# A nanobody against a Bacillaceae antibiotic biosynthesis monooxygenase

The target was an antibiotic biosynthesis monooxygenase from Bacillaceae: MIYITAYMNVKREYRDTFLEKVKELIERSNEEEGNYSYRLYEEVDQSNQFVMLEQWRDQHAIDLHNQSEHFQTFFDFAKKILNEPLTIKRFINDDD

The starting binder was a nanobody: EVQLVESGGGLVQAGGSLRLSCVASGITIEDNYLAWYRQPPGNERDWVATILGKVTFYADSVKGRFTVSRDNAKNTLYLQMNSLEPEDTATYYCWDMEEGIWGQGTLVTVSS

Structure prediction before any mutation:
């Protein structure tokens, strides 16, 4: 099981467009065979500070996700609308 | 302490090639999410390329000319730059997306 946190500090003028486009990303990502969860959260006291929390079966599932049209289309859009570079952390759960 | 150190910059004529290195210490970069950015003189830092595990992405301005790769044994990220143009002149930085840290940069100057 691999957990991913992807942090996005979205420019204020792009908030509505971001929320619109990310909906398709979430829907298509949840349909991927190796995806267990793909959920967007916003920090309560920091508007436009978002995190995507993801759960994947393994690295191969993540590699397929990164190659998908829905991810690549969103990635191309996201590079234009963030206040700072995207940060992504992976957490490999070896035990329970 | 986690550090990224870029090297391989220098002066090169237009049409030339250069290979930049980013050596990581304090972390293992195997399968990490890493990127190259560049800052042209007097301008803001621009995205150049990203490597997410085995998948690579490139800015339109460098597609077909630049290649990002990594050597896990050397804990090093590379940027191969071919067919260099004067507008490629910039300080080049590596960015570790997982640690949220920048290297110190390496200067590339492309003369006509």
């Amino acid at each position: 099981m691999i957990y991913i946190t992807a942090y996005m500090n979205v420019k204020r003028e792009y908030r509505d467009t971001f929320l619109e486009k990310v909906k398709e990303l979430i829907e298509r990502s949840n349909e991927e065979e190796g995806n267990y969860s793909y959920r967007l959260y916003e920090e309560v006291d920091q508007s436009n500070q978002f995190v995507m929390l993801e759960q994947w079966r393994d690295q191969h599932a993540i590699d397929l996700h990164n190659q998908s049209e829905h991810f690549q289309t969103f990635f191309d859009f996201a590079k234009k609308i963030l206040n700072e570079p995207l940060t992504i952390k992976r957490f490999i759960n070896d035990d329970d | 302490e986690v550090q990224l150190v870029e090297s391989g910059g220098g002066l090169v004529q237009a049409g030339g090639s250069l290979r930049l290195s980013c050596v990581a210490s304090g972390i293992t970069i195997e399968d990490n999410y890493l990127a190259w950015y560049r800052q042209p003189p007097g301008n803001e830092r621009d995205w150049v390329a990203t490597i997410l595990g085995k998948v690579t992405f490139y800015a339109d301005s460098v597609k077909g000319r630049f290649t990002v790769s990594r050597d896990n044994a050397k804990n090093t990220l590379y940027l191969q730059m071919n067919s260099l143009e004067p507008e490629d002149t910039a300080t080049y930085y590596c960015w570790d997306m997982e640690e949220g840290i920048w290297g110190q940069g390496t200067l590339v100057t492309v003369s006509s």

The site had two parts. Target helices supplied Gln59, Asp63, Asn66, Gln67, Phe71, Gln72, Phe75 and Lys79, while a loop carrying Pro85 and Leu86 led into a strand running from Thr87 to Arg90. The nanobody initially set CDR2 against the helices and CDR3 along the loop and strand, with CDR1 reaching both parts.

All structures and binding effects described here were computed, and none was measured. Residues are numbered sequentially along each chain, without an antibody numbering scheme. Each step edited the baseline, meaning the best design up to that point.

## CDR1 beside target Arg90

Against the starting baseline, the Asn32Arg variant won on predicted affinity. Binder Asn32 had hydrogen-bonded to target Arg90, whereas the arginine only grazed it. The new contacts lay elsewhere: binder Lys54 formed a salt bridge with target Asp63, and binder Asp31 settled against target Gln59, though close to the like charge of Asp63. The benefit therefore seemed indirect, perhaps a shift in how the loops sat. Arg32 was carried forward.

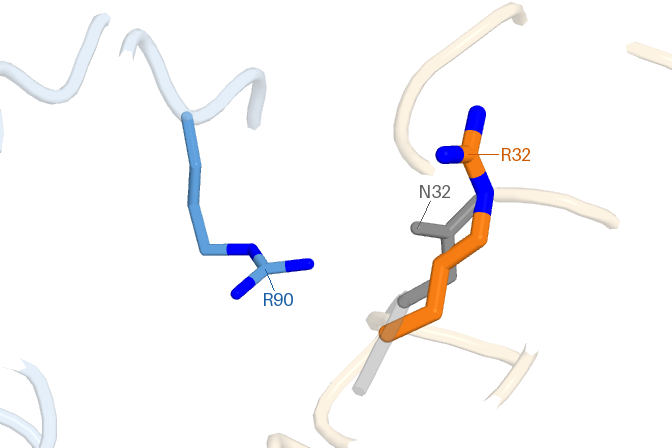
Asn32Arg beside target Arg90, with the old side chain in gray, the new one in orange and target residues in blue. In every panel, a dashed line is a polar contact in that particular model; only those that persist from model to model count as bonds in the text.

Per the model, Arg32Ser probably did not alter affinity for the target. Serine, like arginine, hardly reached target Arg90. Binder Asp31 left target Gln59 and Asp63, giving up both packing and a likely repulsion, and binder Trp95 lost contact with target Thr87. The tie suggested that position 32 needed neither the length nor the charge of arginine. The baseline kept Arg32.

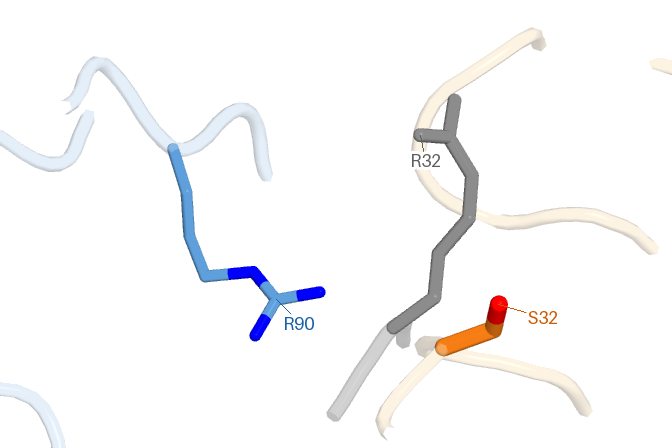
Arg32Ser beside target Arg90.

## The helical face and the neighboring strand

After Leu52Gly, the binder was predicted to hold the target more loosely than the baseline did. The CDR2 leucine had packed on target Asn66 and Phe71, and glycine left only faint contact with Asp63 and Asn66. Neighboring residues found new contacts, but binder Thr50 came off target Phe75 and the salt bridge from binder Lys54 broke. The leucine apparently filled space against the helices and helped position its loop, and it was retained.

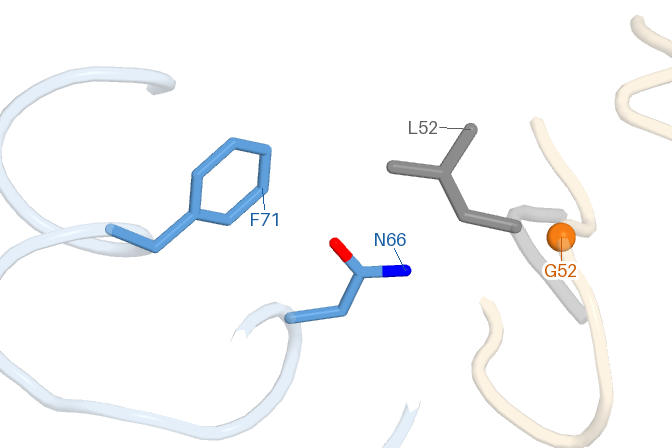
Leu52Gly with target Asn66 and Phe71.

Carrying Lys54Gly, the binder was expected to bind the target less readily. Binder Lys54 had both packed against target Asp63 and paired with its negative charge. Glycine could scarcely reach that residue, and no other contact changed, so the lost side-chain interaction was the likely cause. Lys54 stayed.

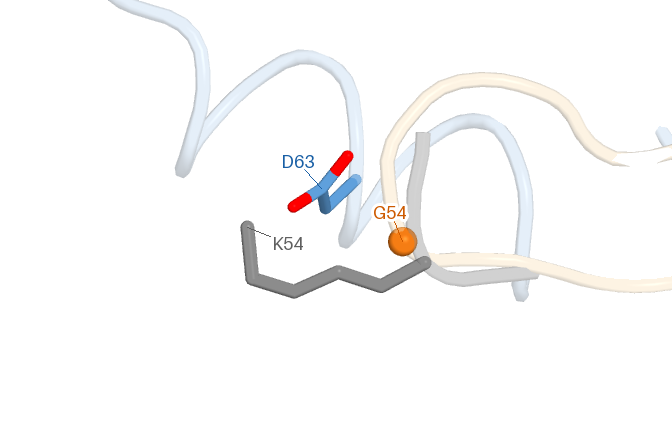
Lys54Gly with target Asp63.

In simulations of the complex, the Asp31Glu + Trp95Val variant was predicted to bind less favorably than the baseline. Binder Glu31 remained on target Gln59 and near Asp63, and added a backbone hydrogen bond to Arg90. In CDR3, the broad tryptophan ring had covered target Pro85, Leu86 and Thr87, while valine made no lasting contact. That lost cover was the more plausible cause, although neither edit was tested alone. Both were dropped.

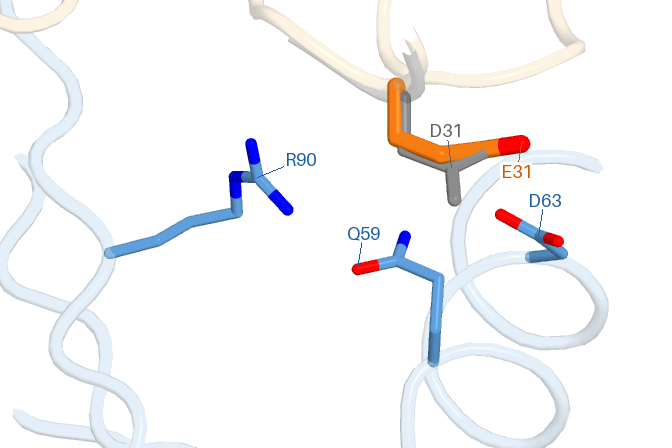
Asp31Glu with target Gln59, Asp63 and Arg90.

Against the baseline, the Lys54Tyr variant tied on predicted affinity. Tyrosine still packed on target Asp63 but exchanged the salt bridge for a hydrogen bond to target Gln67, while binder Asp31 withdrew from Gln59 and Asp63. Read alongside the glycine variant, this implied that a long side chain with a polar tip could serve here even without a positive charge. The baseline was unchanged.

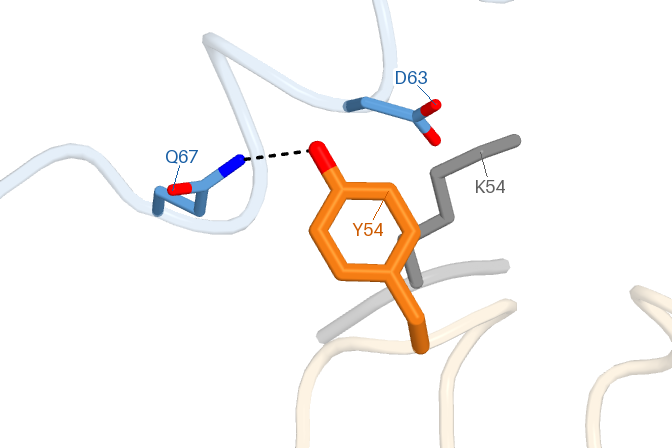
Lys54Tyr with target Asp63 and Gln67.

Per the model, Thr50Phe + Met97Gly probably boosted affinity for the target. In CDR2, Phe50 kept the threonine's contact with target Phe75 and also reached Lys79. In CDR3, Gly97 gave up the methionine's packing on target Leu86 and Ile88 but preserved the hydrogen bond between its backbone and that of Ile88.

The surrounding contacts also changed. Binder Tyr33 left target Asn66 and Arg90 to pack on Phe75 and hydrogen-bond to the Leu86 backbone. Binder Glu30 gained a backbone hydrogen bond to target Arg90, and binder Trp102 left Pro85. This step alone could not separate the edits, and both entered the baseline.

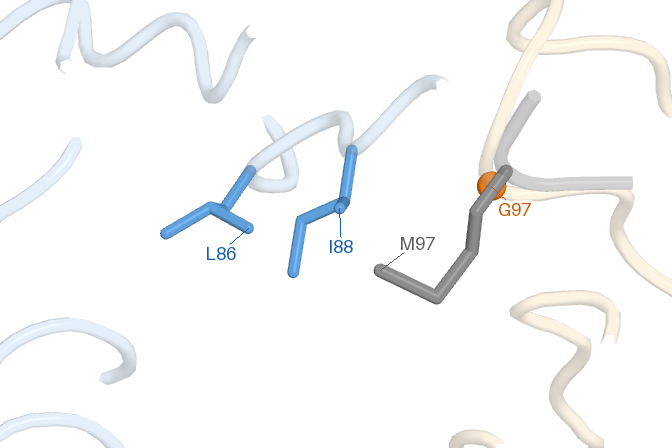
Met97Gly with target Leu86 and Ile88.

After Leu52Thr + Phe57His, the binder was predicted to hold the target about as tightly as the baseline did. Binder Thr52 kept target Asn66 but lost the leucine's reach to Phe71 and Ile88. Binder His57 also lacked contact with Phe71, yet its ring stayed on target Gln72 and Phe75 and hydrogen-bonded to Asp76. That bond, with new packing by binder Trp47, Val55 and Trp102, may have offset the losses, which included the contacts of binder Tyr33 with Phe75 and the Leu86 backbone. Neither edit was adopted.

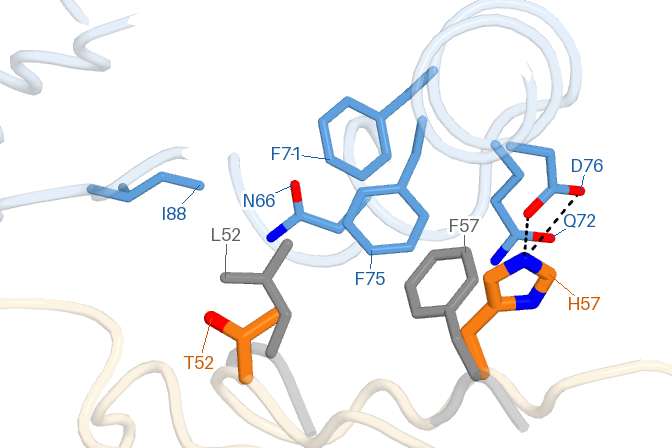
Leu52Thr + Phe57His with target Asn66, Phe71, Gln72, Phe75, Asp76 and Ile88.

With Gly97Phe, the binder was expected to bind the target less readily. Phenylalanine kept the backbone bond to target Ile88 and restored packing on Leu86 and Ile88. Binder Tyr33 regained its earlier contacts with target Asn66 and Arg90, and binder Asp31 left Gln59 and replaced Glu30 in bonding to Arg90. Bulk at position 97 thus seemed to push CDR1 toward a less favorable arrangement, despite adding contact of its own. Gly97 remained.

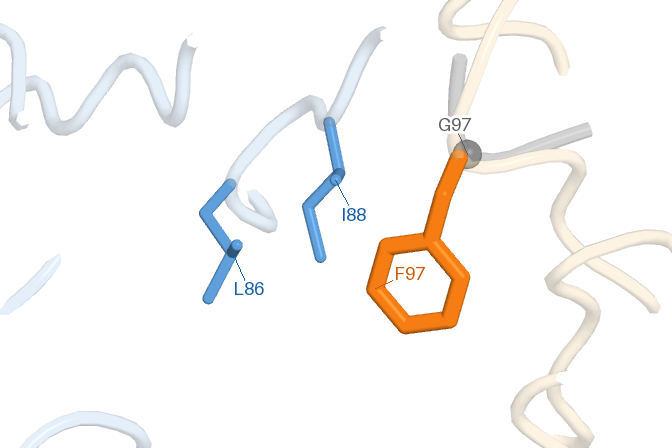
Gly97Phe with target Leu86 and Ile88.

In simulations of the complex, the Gly53Ile variant was computed to bind far less favorably than the baseline. The CDR2 glycine had lain only lightly against target Asp63, whereas isoleucine pressed on Gln59 and Arg90. Binder Asp31 again left Gln59 and took over the Arg90 bond from Glu30. A branched hydrophobic group probably suited these polar neighbors poorly, and the loop may also have needed a backbone shape that glycine adopts easily. The edit was discarded.

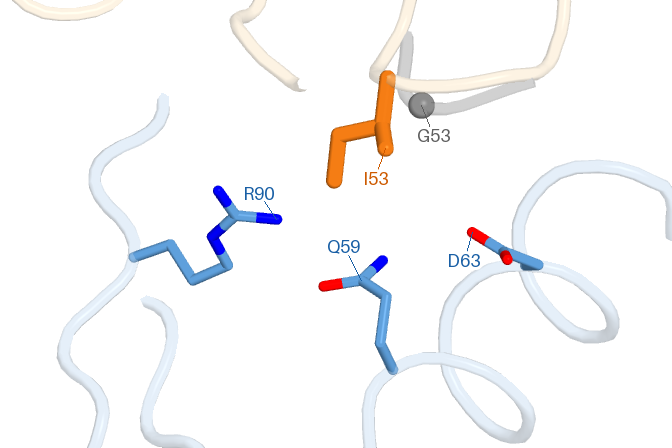
Gly53Ile with target Gln59, Asp63 and Arg90.

## Contacts around target Phe71, Phe75 and Ile88

Against the baseline, the Phe50Thr variant won on predicted affinity. The restored threonine still packed on target Phe75 and merely lost the contact with Lys79, so the contacts did not explain the gain. The reversion did, however, separate the earlier pair of edits. With threonine back and the prediction better still, the benefit of that pair could be assigned to Met97Gly. The new baseline carried Thr50 and Gly97.

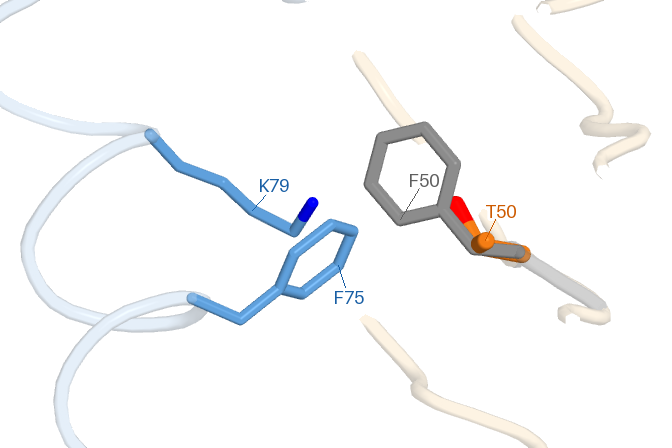
Phe50Thr with target Phe75 and Lys79.

Per the model, Arg32Gln + Phe57Ala probably lowered affinity for the target. Binder Gln32 skimmed target Arg90 just as arginine had. Binder Phe57 had rested on target Gln72 and Phe75, and alanine was too short to maintain either contact. Since position 32 had tolerated serine, the missing ring was the likelier cause, though the pairing left this unproven. Neither edit was kept.

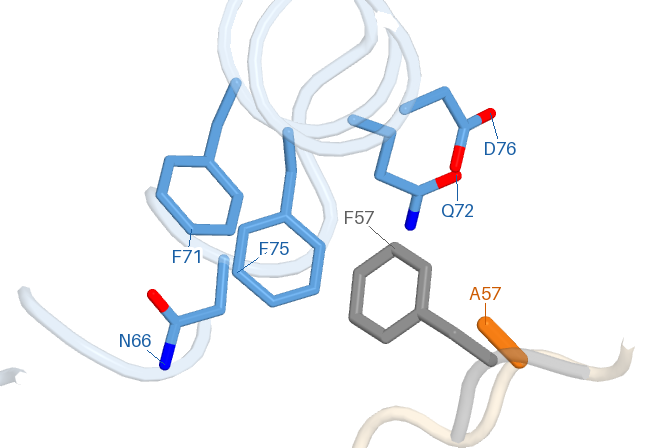
Phe57Ala with target Asn66, Phe71, Gln72, Phe75 and Asp76.

After Thr50Val + Glu98Asp, the binder was predicted to grip the target more loosely than the baseline did. Binder Val50, similar in shape to threonine, still packed on target Phe75. In CDR3, Asp98 stayed against target Lys89 but lost the glutamate's salt bridge to Arg90. Aspartate carries the same charge on a shorter chain, so inadequate reach was a reasonable explanation, although a cost from valine could not be excluded. The baseline stood.

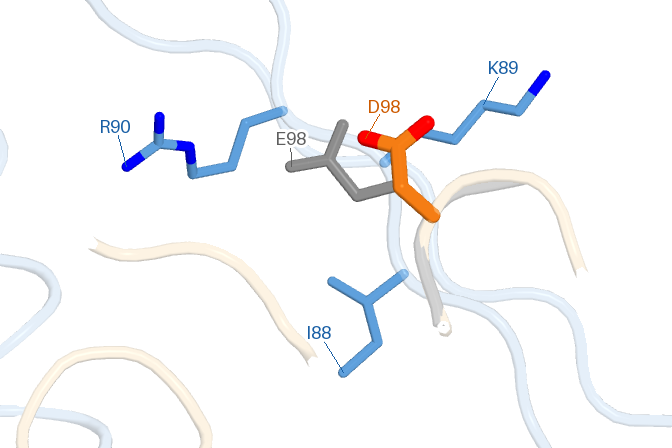
Glu98Asp with target Ile88, Lys89 and Arg90.

Bearing Leu52Val, the binder was expected to bind the target less readily. Leucine had spanned target Asn66, Phe71 and Ile88, linking the helices to the strand, while valine only brushed Asn66. Binder Phe57 picked up contact with Phe71, evidently without making up the difference. As with glycine, the shorter side chain appeared to leave this space underfilled; threonine had tied only in the company of His57. Leu52 was retained.

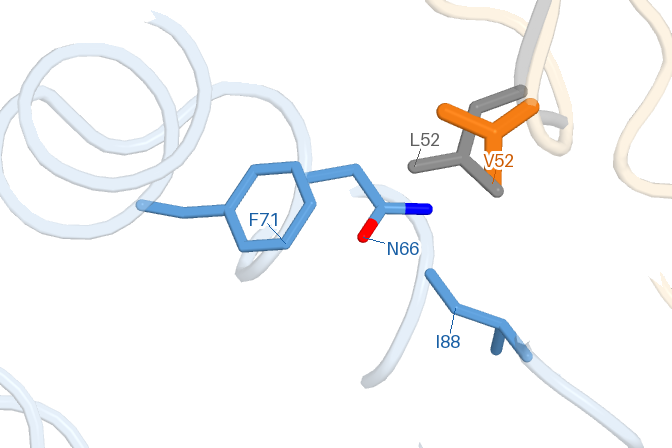
Leu52Val with target Asn66, Phe71 and Ile88.

In simulations of the complex, the Tyr33His + Val55Thr variant was predicted to bind more favorably than the baseline. Binder His33 gave up the tyrosine's contacts with target Phe75 and Leu86, kept Thr87 and Ile88, and hydrogen-bonded to the backbone of Ile88 in place of Leu86. Binder Thr55 packed on target Asn66 and Gln67 as valine had, with a hydroxyl that may have suited those amides better. Binder Leu52 also gained a backbone hydrogen bond to Asn66, and binder Phe57 reached Phe71. Both edits were carried forward, their separate contributions unknown.

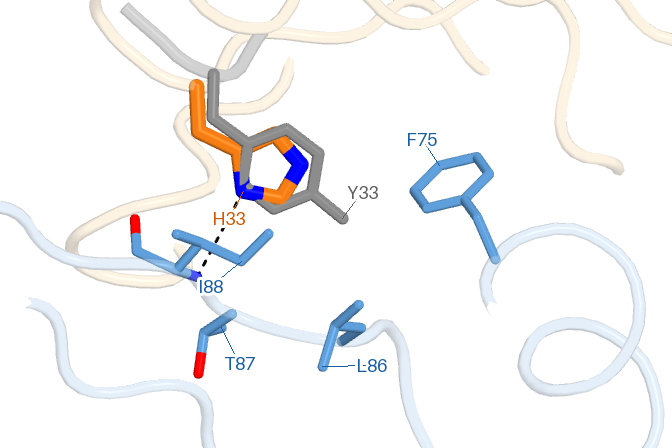
Tyr33His with target Phe75, Leu86, Thr87 and Ile88.

Against the baseline, the Glu30Asp + Phe57Val variant lost on predicted affinity. Binder Asp30 preserved the backbone hydrogen bond to target Arg90. Binder Val57 kept only Phe75 from the ring's contacts with target Phe71, Gln72 and Phe75, and binder Leu52 lost its bond to Asn66 and its packing on Ile88. This again pointed to the value of a ring at position 57, though that edit was not isolated. Both edits were dropped.

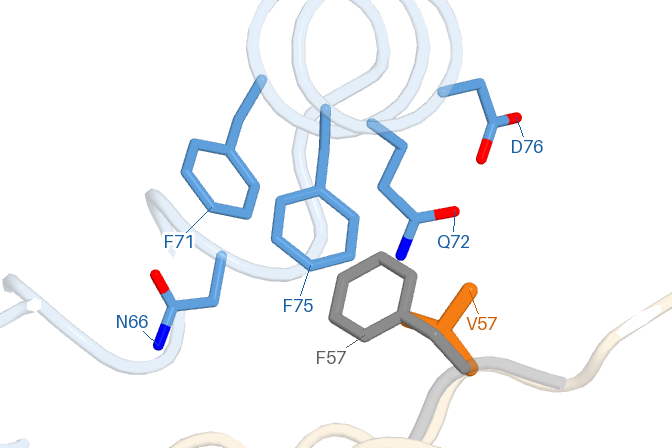
Phe57Val with target Asn66, Phe71, Gln72, Phe75 and Asp76.

## The assembled interface

The best design overall combined Asn32Arg + Tyr33His + Val55Thr + Met97Gly: EVQLVESGGGLVQAGGSLRLSCVASGITIEDRHLAWYRQPPGNERDWVATILGKTTFYADSVKGRFTVSRDNAKNTLYLQMNSLEPEDTATYYCWDGEEGIWGQGTLVTVSS

Its predicted binding was far better than that of the starting nanobody, and its interface was modelled with confidence.

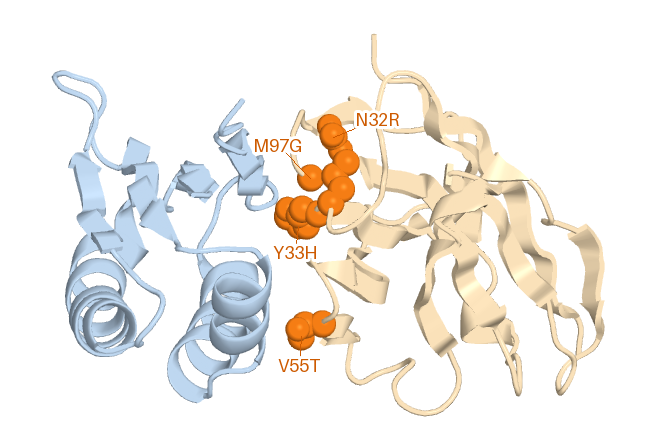
The whole final complex, with the target in pale blue, the binder in pale orange and side chains that differ from the start as orange spheres.

On the target helices, the predictions favored leucine at binder position 52, spanning Asn66, Phe71 and Ile88, and a long, polar-tipped residue at 54 against Asp63. Threonine was preferred to phenylalanine at 50, beside target Phe75. Paired edits also suggested a ring at 57 over target Phe71, Gln72 and Phe75, and supported Thr55 together with His33.

Along the loop and strand, the predictions favored glycine at binder position 97, bonded backbone to backbone with target Ile88. Less directly, they supported Trp95 over target Pro85 and Thr87, and the reach of Glu98 to target Arg90. Binder Glu99 added a salt bridge to target Lys89, and framework Tyr37 and Trp47 provided further packing, but these were never varied. Position 32 accepted either arginine or serine.

The predictions argued against bulk at binder positions 50, 97 and especially 53, against shortening Leu52 alone or removing the side chain at 54, and more tentatively against shrinking Phe57 to alanine or valine, Trp95 to valine or Glu98 to aspartate.